# An antibody Fv against the protease Prp

An arginine projects from a helix of the ribosomal processing cysteine protease Prp from Lachnospiraceae, placing a positive charge near a proline-bearing loop and a run of hydrophobic side chains. This surface is the target of an antibody Fv.

Target sequence: MPSVVFLYSERSETGMIHVKIRPDGLSVDGHAGAGPYGHDIVCAAVSALTFTLEAALRELSQDGIESCTEPAGHVSVKWQKLSDTGRAYVDAWFLGICMVANSYNCITFV

Starting design: VH: QVQLQESGGGLVNLGGSMTLSCVASGFYFQYYMMSWVRQTPEKTLELVAAIEMLEGGPYYPDTLKGRVTISRDNAKKTLYLQMSSLNFEDTALYYCARLGRIYLEMQYWGQGTTVTVSS VL: DIELTQSPPSLPVSLGDQVSISCRSSQSLEDENGISLLHWYLQKPGQSPKLVIYKVDDRYSGVPDRFSGSGSGTDFTLKISRVAAEDLGLYFCSQVTEESLTFGSGTKLEIK

The two are predicted to dock like this:
Amino acid sequence: MPSVVFLYSERSETGMIHVKIRPDGLSVDGHAGAGPYGHDIVCAAVSALTFTLEAALRELSQDGIESCTEPAGHVSVKWQKLSDTGRAYVDAWFLGICMVANSYNCITFV
Amino acid sequence: QVQLQESGGGLVNLGGSMTLSCVASGFYFQYYMMSWVRQTPEKTLELVAAIEMLEGGPYYPDTLKGRVTISRDNAKKTLYLQMSSLNFEDTALYYCARLGRIYLEMQYWGQGTTVTVSS
Amino acid sequence: DIELTQSPPSLPVSLGDQVSISCRSSQSLEDENGISLLHWYLQKPGQSPKLVIYKVDDRYSGVPDRFSGSGSGTDFTLKISRVAAEDLGLYFCSQVTEESLTFGSGTKLEIK
Repeated sequence: MPSVVFLYSERSETGMIHVKIRPDGLSVDGHAGAGPYGHDIVCAAVSALTFTLEAALRELSQDGIESCTEPAGHVSVKWQKLSDTGRAYVDAWFLGICMVANSYNCITFV
Repeated sequence: QVQLQESGGGLVNLGGSMTLSCVASGFYFQYYMMSWVRQTPEKTLELVAAIEMLEGGPYYPDTLKGRVTISRDNAKKTLYLQMSSLNFEDTALYYCARLGRIYLEMQYWGQGTTVTVSS
Repeated sequence: DIELTQSPPSLPVSLGDQVSISCRSSQSLEDENGISLLHWYLQKPGQSPKLVIYKVDDRYSGVPDRFSGSGSGTDFTLKISRVAAEDLGLYFCSQVTEESLTFGSGTKLEIK
């Protein structure tokens, strides 16, 4: 049953980049591999946004995070509590993801 | 500065229909989840509907499914609520609200528009 | 749906008092990682609700530090250490889970 907290598509499309955000973390899947038109451009954009977010959380807001890049094509960032500044960085990251999704049909929010 | 302005309320007959609107300004409307929340005369708050950002889908509580439709026009920065088969329990002050991205808190609310169902 | 029962329904106070408002849920609000999305709103007379506390204990921007939140599982509390006139009004807790988004029954903070 879909809910407001976890609004997501039950129709997962192969070759799409899947973006998830939850209260305790975020993940991106399908970062590597073949996909529809614009997939490589979108992968580069999502990587830049996600890497910048990870660095900002560690170095600028100094929030405690754990990240994982396994398996291939997967990136996750986990936190238990975000500072006000860290929360603003995650909001900016998601805004950036939405702007890319608005321009290219390569992202599914799950 | 974020602003939300509801309109379209008024007096409607039992069993009737109506459409509410909420015009947004001061933010990139298309990138936010939006919602309708109503406050009864007893001051109880109830989520009526929510909608994902961009071209995303709607959410409805089970008790309201089939009678309400939430939609958005991102070009006009406008949120809509269509209601049908209105009954006395639908009498309320209807707010639109913007949901936060991570925790889904309602940081911004409009002024509300009143719907009164009469016989 | 998850029911949120607030107590007391009405709380008469004098300015400067320390007060607590309770919100109890019909089931645990914790997700698999221990996170509870429990938010507090204040509706002043004639106004729209405004966010005060989110995620149990995080103050929203501009909210004075006399406001604090606490709790876990099914029991949550909003505390005001020195009630000011601008704190009077109707308080609601709200929860967000995979099941639903619901609001508490409300607590009216008013002058004795």

All structures here are modeled, and the effects on binding are estimates that no experiment has checked. Antibody residues carry a VH or VL label and are numbered sequentially along each chain; unlabeled residues, such as that arginine, R87, belong to Prp. Each step edits the reference, the best design so far, and its edits carry forward only if it becomes the new reference.

## The heavy-chain loops and the P23 loop

Step 1 combines VH E52N with VL N33D. VH E52 touches L7 and hydrogen-bonds to the Y8 backbone, while VL N33 hydrogen-bonds to D24. Predicted binding is essentially unchanged. VH N52 bonds to the L7 backbone instead, and VL D33 gains a salt bridge to K78 that may offset its repulsion from D24.

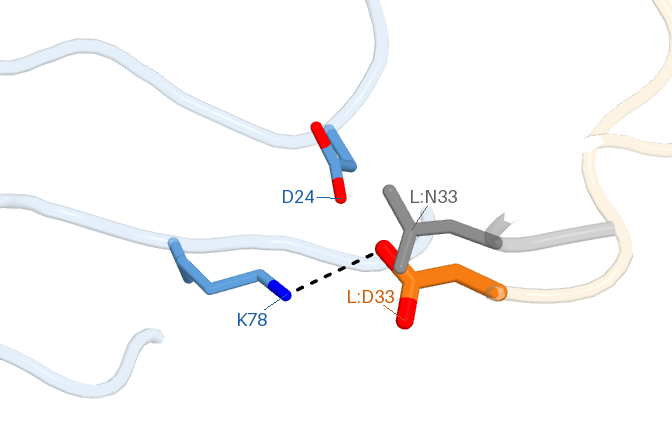
VL N33D, with the old side chain gray, the new one orange, and target residues D24 and K78 blue. Here and below, any dashes link polar atoms that lie close in one sampled model; a bond that most other predictions lack is treated as absent in the text.

Step 2 makes VH L104I/E105D in CDR-H3, where the leucine contacts V4 and V5 and the glutamate pairs with R87. This design is predicted to bind better and becomes the reference. VH D105 keeps the salt bridge, VH I104 has no steady partner, and VL D31 now pairs with R22. The shorter acid may seat the Fv more favorably, but neither edit is tested alone.

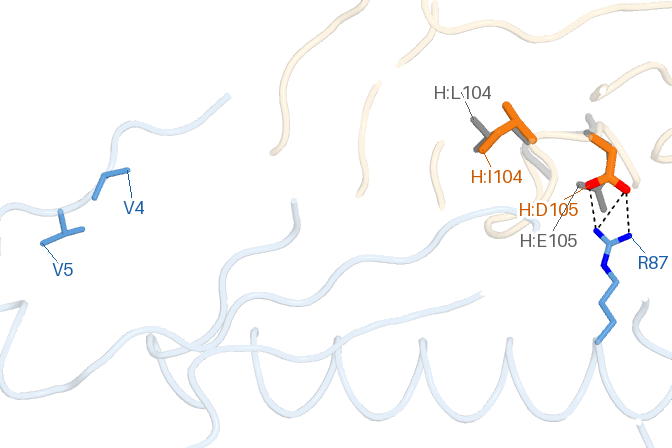
VH L104I/E105D with V4, V5 and R87.

Step 3 pairs VH Y28F with VL L37E. The tyrosine lies against L95 and M99, the leucine against P23. The variant underperforms badly in silico. VH F28 retains only L95, VL E37 scarcely reaches P23, and VL I35 loses that proline too. Placing a carboxylate beside the nonpolar ring is a plausible cost.

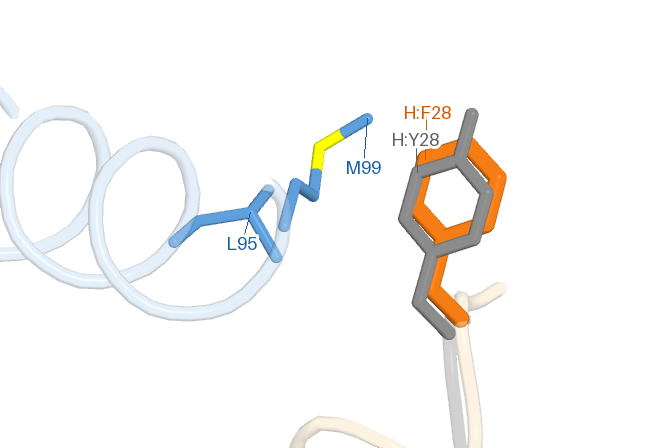
VH Y28F beside L95 and M99.

Step 4 makes VH E52Q/M53F in CDR-H2. The glutamate now lacks a steady contact, while the methionine nestles among F94, C98 and F109. Together the edits are predicted to boost binding, giving a new reference. VH Q52 reaches L7 and Y8, and VH F53 keeps the methionine's partners. A rigid ring may suit this aromatic patch, though the glutamine could also contribute.

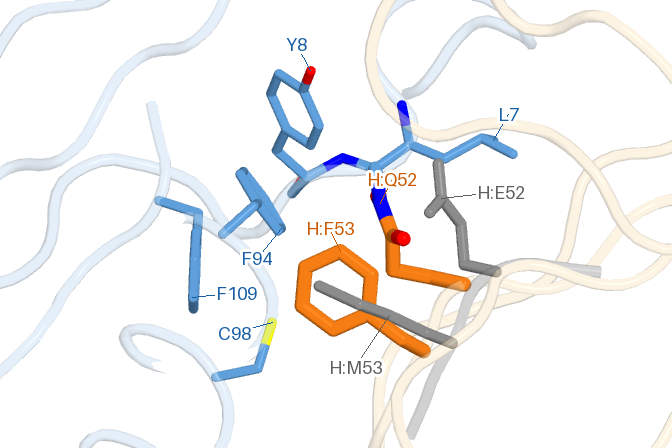
VH E52Q/M53F with L7, Y8, F94, C98 and F109.

## Around D84 and R87

Step 5 tries VH D105A with VL N33D, replacing the salt-bridge partner of R87 and a hydrogen-bond partner of D24. The design is predicted to bind far worse. VH A105 makes no lasting contact, and VL D33 faces the like-charged D24. Since the VL edit is tolerated in step 1, suspicion falls on the alanine, although here VL D33 also lacks its bridge to K78.

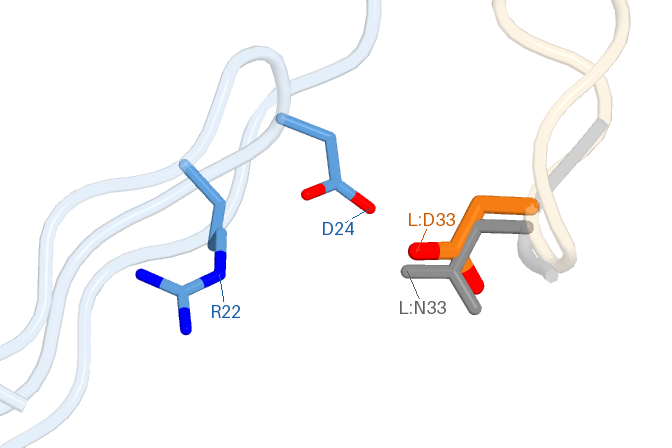
VL N33D near R22 and D24.

Step 6 introduces VL R59K/S61A at positions that only graze D84. In silico, the result is a tie. VL K59 still skims D84 and VL A61 has no steady contact, suggesting that this edge contributes little.

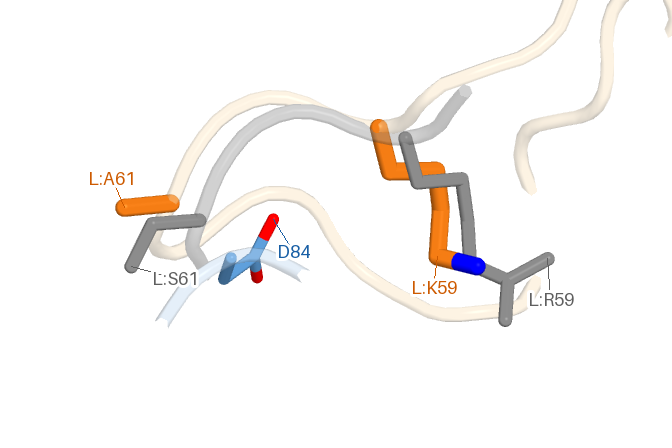
VL R59K/S61A beside D84.

Step 7 joins VH I102R to VL K55T. The isoleucine rests on P23 and V90; the lysine just brushes Q80. The pair is predicted to diminish binding. VL T55 loses touch, while VH R102 forms a salt bridge with D91 but sits close to R87, whose bridge to VH D105 disappears. Disturbing R87 probably costs more than the new ion pair returns.

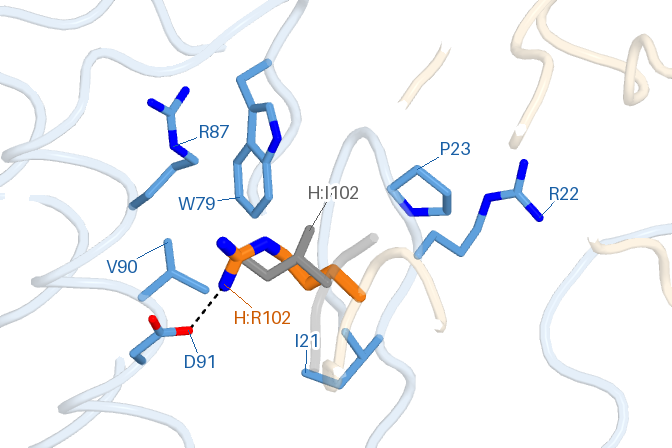
VH I102R among I21, P23, R87, V90 and D91.

Step 8 makes VH Y28W/D105W, where the tyrosine touches M99 and the aspartate pairs with R87. Predicted binding holds level. VH W28 stays on M99, and VH W105 lies against R87. An indole can interact favorably with an arginine, which may explain how tryptophan stands in for the acid where alanine apparently cannot.

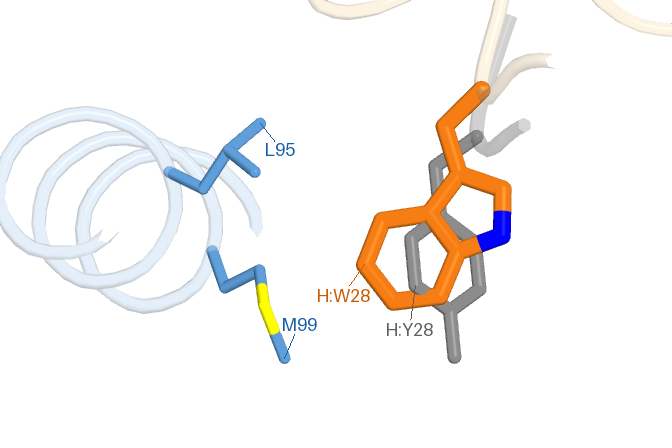
VH Y28W with L95 and M99.

## CDR-L1 against P23 and D24

Step 9 tests VL E32D/L37Y. The glutamate is at the fringe of R22, and the leucine sits on P23. These edits are predicted to diminish binding sharply. VL D32 has no steady partner; VL Y37 still meets P23, but VL I35 loses both P23 and D24. As in step 3, replacing the leucine may spoil the neighboring fit.

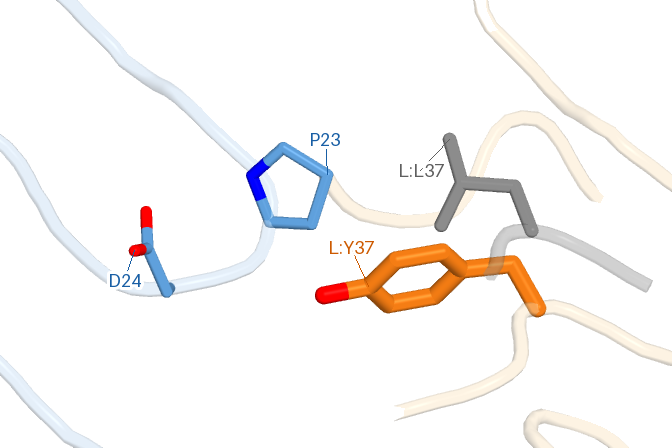
VL L37Y next to P23 and D24.

Step 10 combines VH R101H with VL I35Y. The arginine lies along F94 and L95, and the isoleucine spans P23 and D24. The variant performs about as well as the reference in silico. VH H101 contacts D91 and F94, while VL Y35 contacts D24 and Q80, so the edits seem to trade contacts of similar worth.

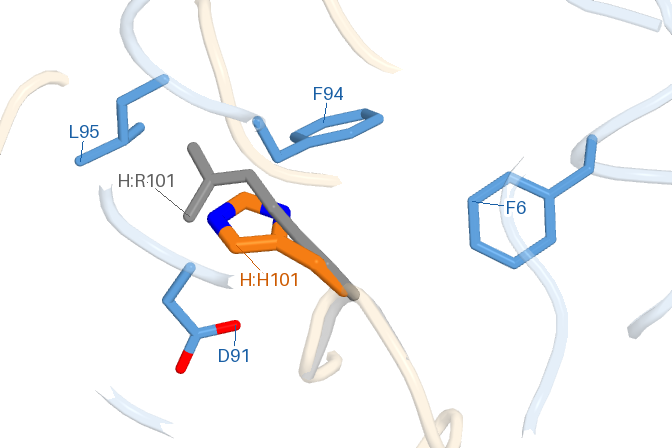
VH R101H with F6, D91, F94 and L95.

## The long helix and its flanks

Step 11 pairs VH Y31R with VL Y54I. VH Y31 covers L95, C98, M99 and N102, and the framework residue VL Y54 leans on R87. This design is predicted to bind much worse. The modeled complex has no reliable arrangement, so contacts cannot explain the drop.

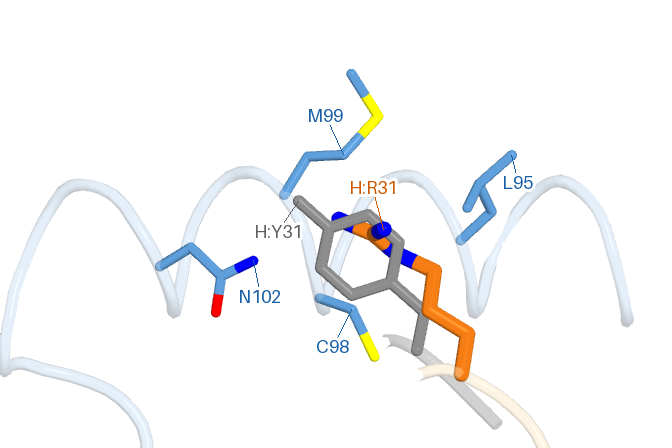
VH Y31R with L95, C98, M99 and N102.

Step 12 makes VH Y28W/Y59H. The first tyrosine touches M99, the second V4 and L7. Little changes in predicted binding. VH W28 again holds M99 and VH H59 shifts to F6, suggesting that both positions accept other rings.

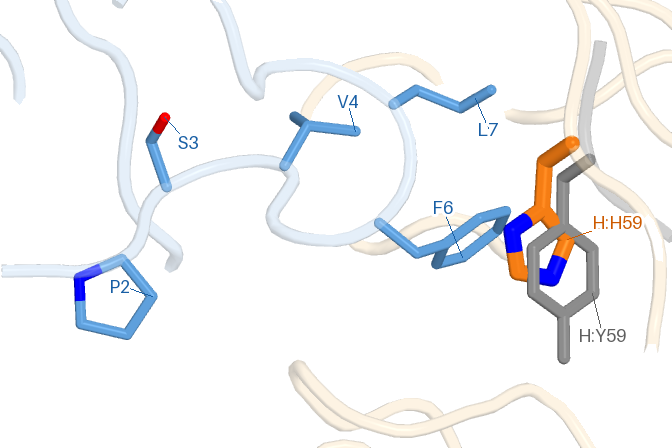
VH Y59H near V4, F6 and L7.

Step 13 tries VH Y31K with VL Y54R, replacing the tyrosines on the L95 to N102 stretch and on R87. The variant underperforms by a wide margin in silico. VH K31 keeps L95 and C98 but loses M99 and N102, and VL R54 brings a positive charge beside R87. Lost coverage and repulsion likely outweigh the salt bridges gained elsewhere.

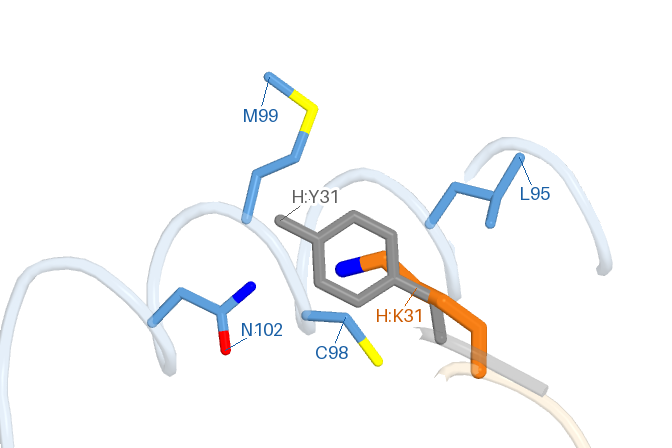
VH Y31K against L95, C98, M99 and N102.

Step 14 joins VH R101F to VL L101V. The arginine contacts F94 and L95, while the leucine hardly reaches V4. The design outperforms the reference in silico and takes its place. VH F101 lies across D91, F94 and L95, and VL V101 makes no steady contact. A phenyl ring on this largely hydrophobic surface is the likelier explanation, though the edits are not separated.

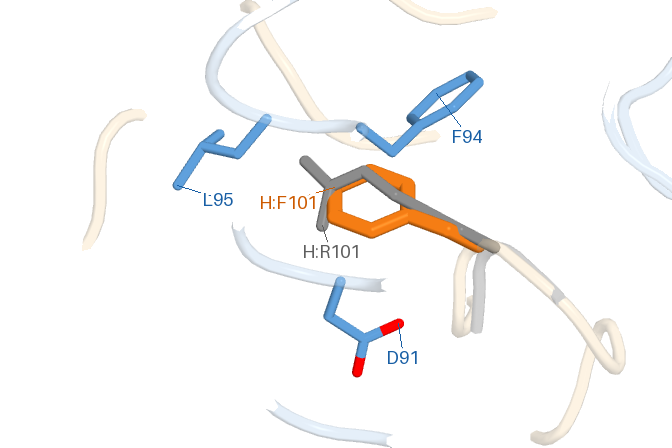
VH R101F beside D91, F94 and L95.

Step 15 combines VH I102Y with VL R59V. The isoleucine touches P23 and V90, and the arginine grazes D84. Predicted binding stays about where it is. VL V59 remains marginal, while VH Y102 adds I21 and hydrogen-bonds to D91 and the R87 backbone. The added contacts bring no evident gain, perhaps because polar groups must shed water to make them.

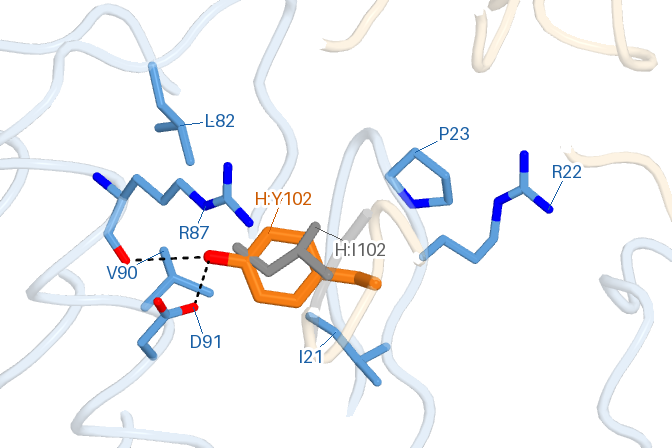
VH I102Y among I21, P23, R87, V90 and D91.

Step 16 pairs VH Y28Q with VL Y54L, replacing rings that rest on M99 and R87, respectively. The variant roughly matches the reference in silico. VH Q28 leaves M99 and VL L54 only brushes R87, while VL K55 gains a hydrogen bond to the Q80 backbone that may compensate. Neither ring appears essential, which points toward VH Y31 in step 11 and VL L37 in step 3.

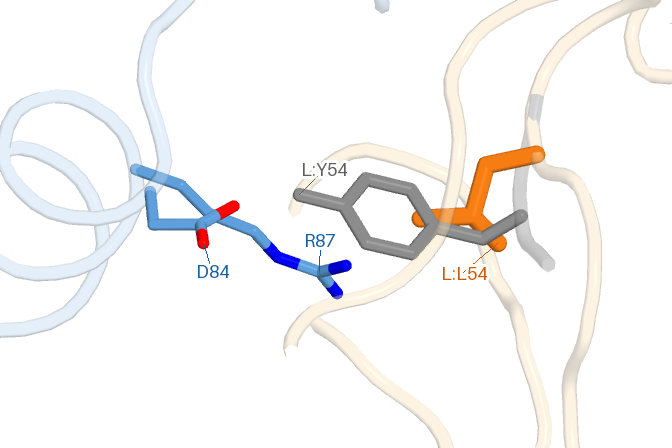
VL Y54L near D84 and R87.

## The whole interface

The best design comes from step 14 and is predicted to bind far better than the start. It carries VH E52Q/M53F/R101F/L104I/E105D and VL L101V.

Final design: VH: QVQLQESGGGLVNLGGSMTLSCVASGFYFQYYMMSWVRQTPEKTLELVAAIQFLEGGPYYPDTLKGRVTISRDNAKKTLYLQMSSLNFEDTALYYCARLGFIYIDMQYWGQGTTVTVSS VL: DIELTQSPPSLPVSLGDQVSISCRSSQSLEDENGISLLHWYLQKPGQSPKLVIYKVDDRYSGVPDRFSGSGSGTDFTLKISRVAAEDLGLYFCSQVTEESVTFGSGTKLEIK

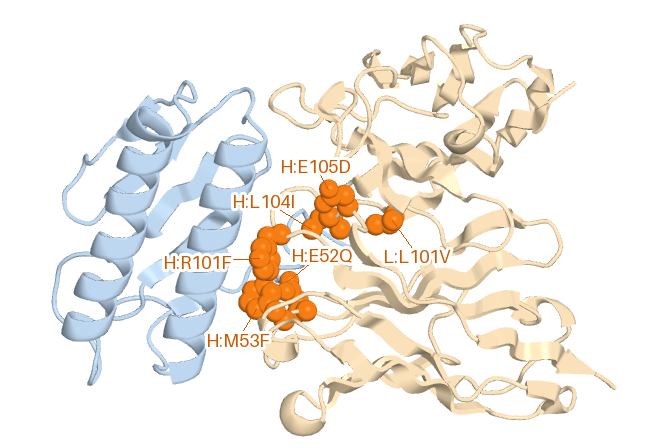
The final complex, with Prp pale blue, the Fv pale orange, and side chains that differ from the start as orange spheres.

The predictions favor aromatic cover for the hydrophobic face of Prp's helix: VH Y31 over L95, C98 and M99, VH F53 against F94, C98 and F109, and VH F101 across F94 and L95. For R87 they favor a partner at VH 105, either a short acid or, apparently, a broad ring. Around P23 they favor the aliphatic VL L37, supported by VL I35 and VH I102, both of which also tolerate tyrosine. Polar contacts line the rim, with VL N33 at D24 and VL acids at R22 and K81, while VH 28, VH 59 and VL 59 leave room for variation.

Because the edits come in pairs, the cautions are inferences too. The predictions argue against a positive charge at VH 31 or beside R87, a side chain at VH 105 too small to reach that arginine, and a charged or bulky replacement for VL L37.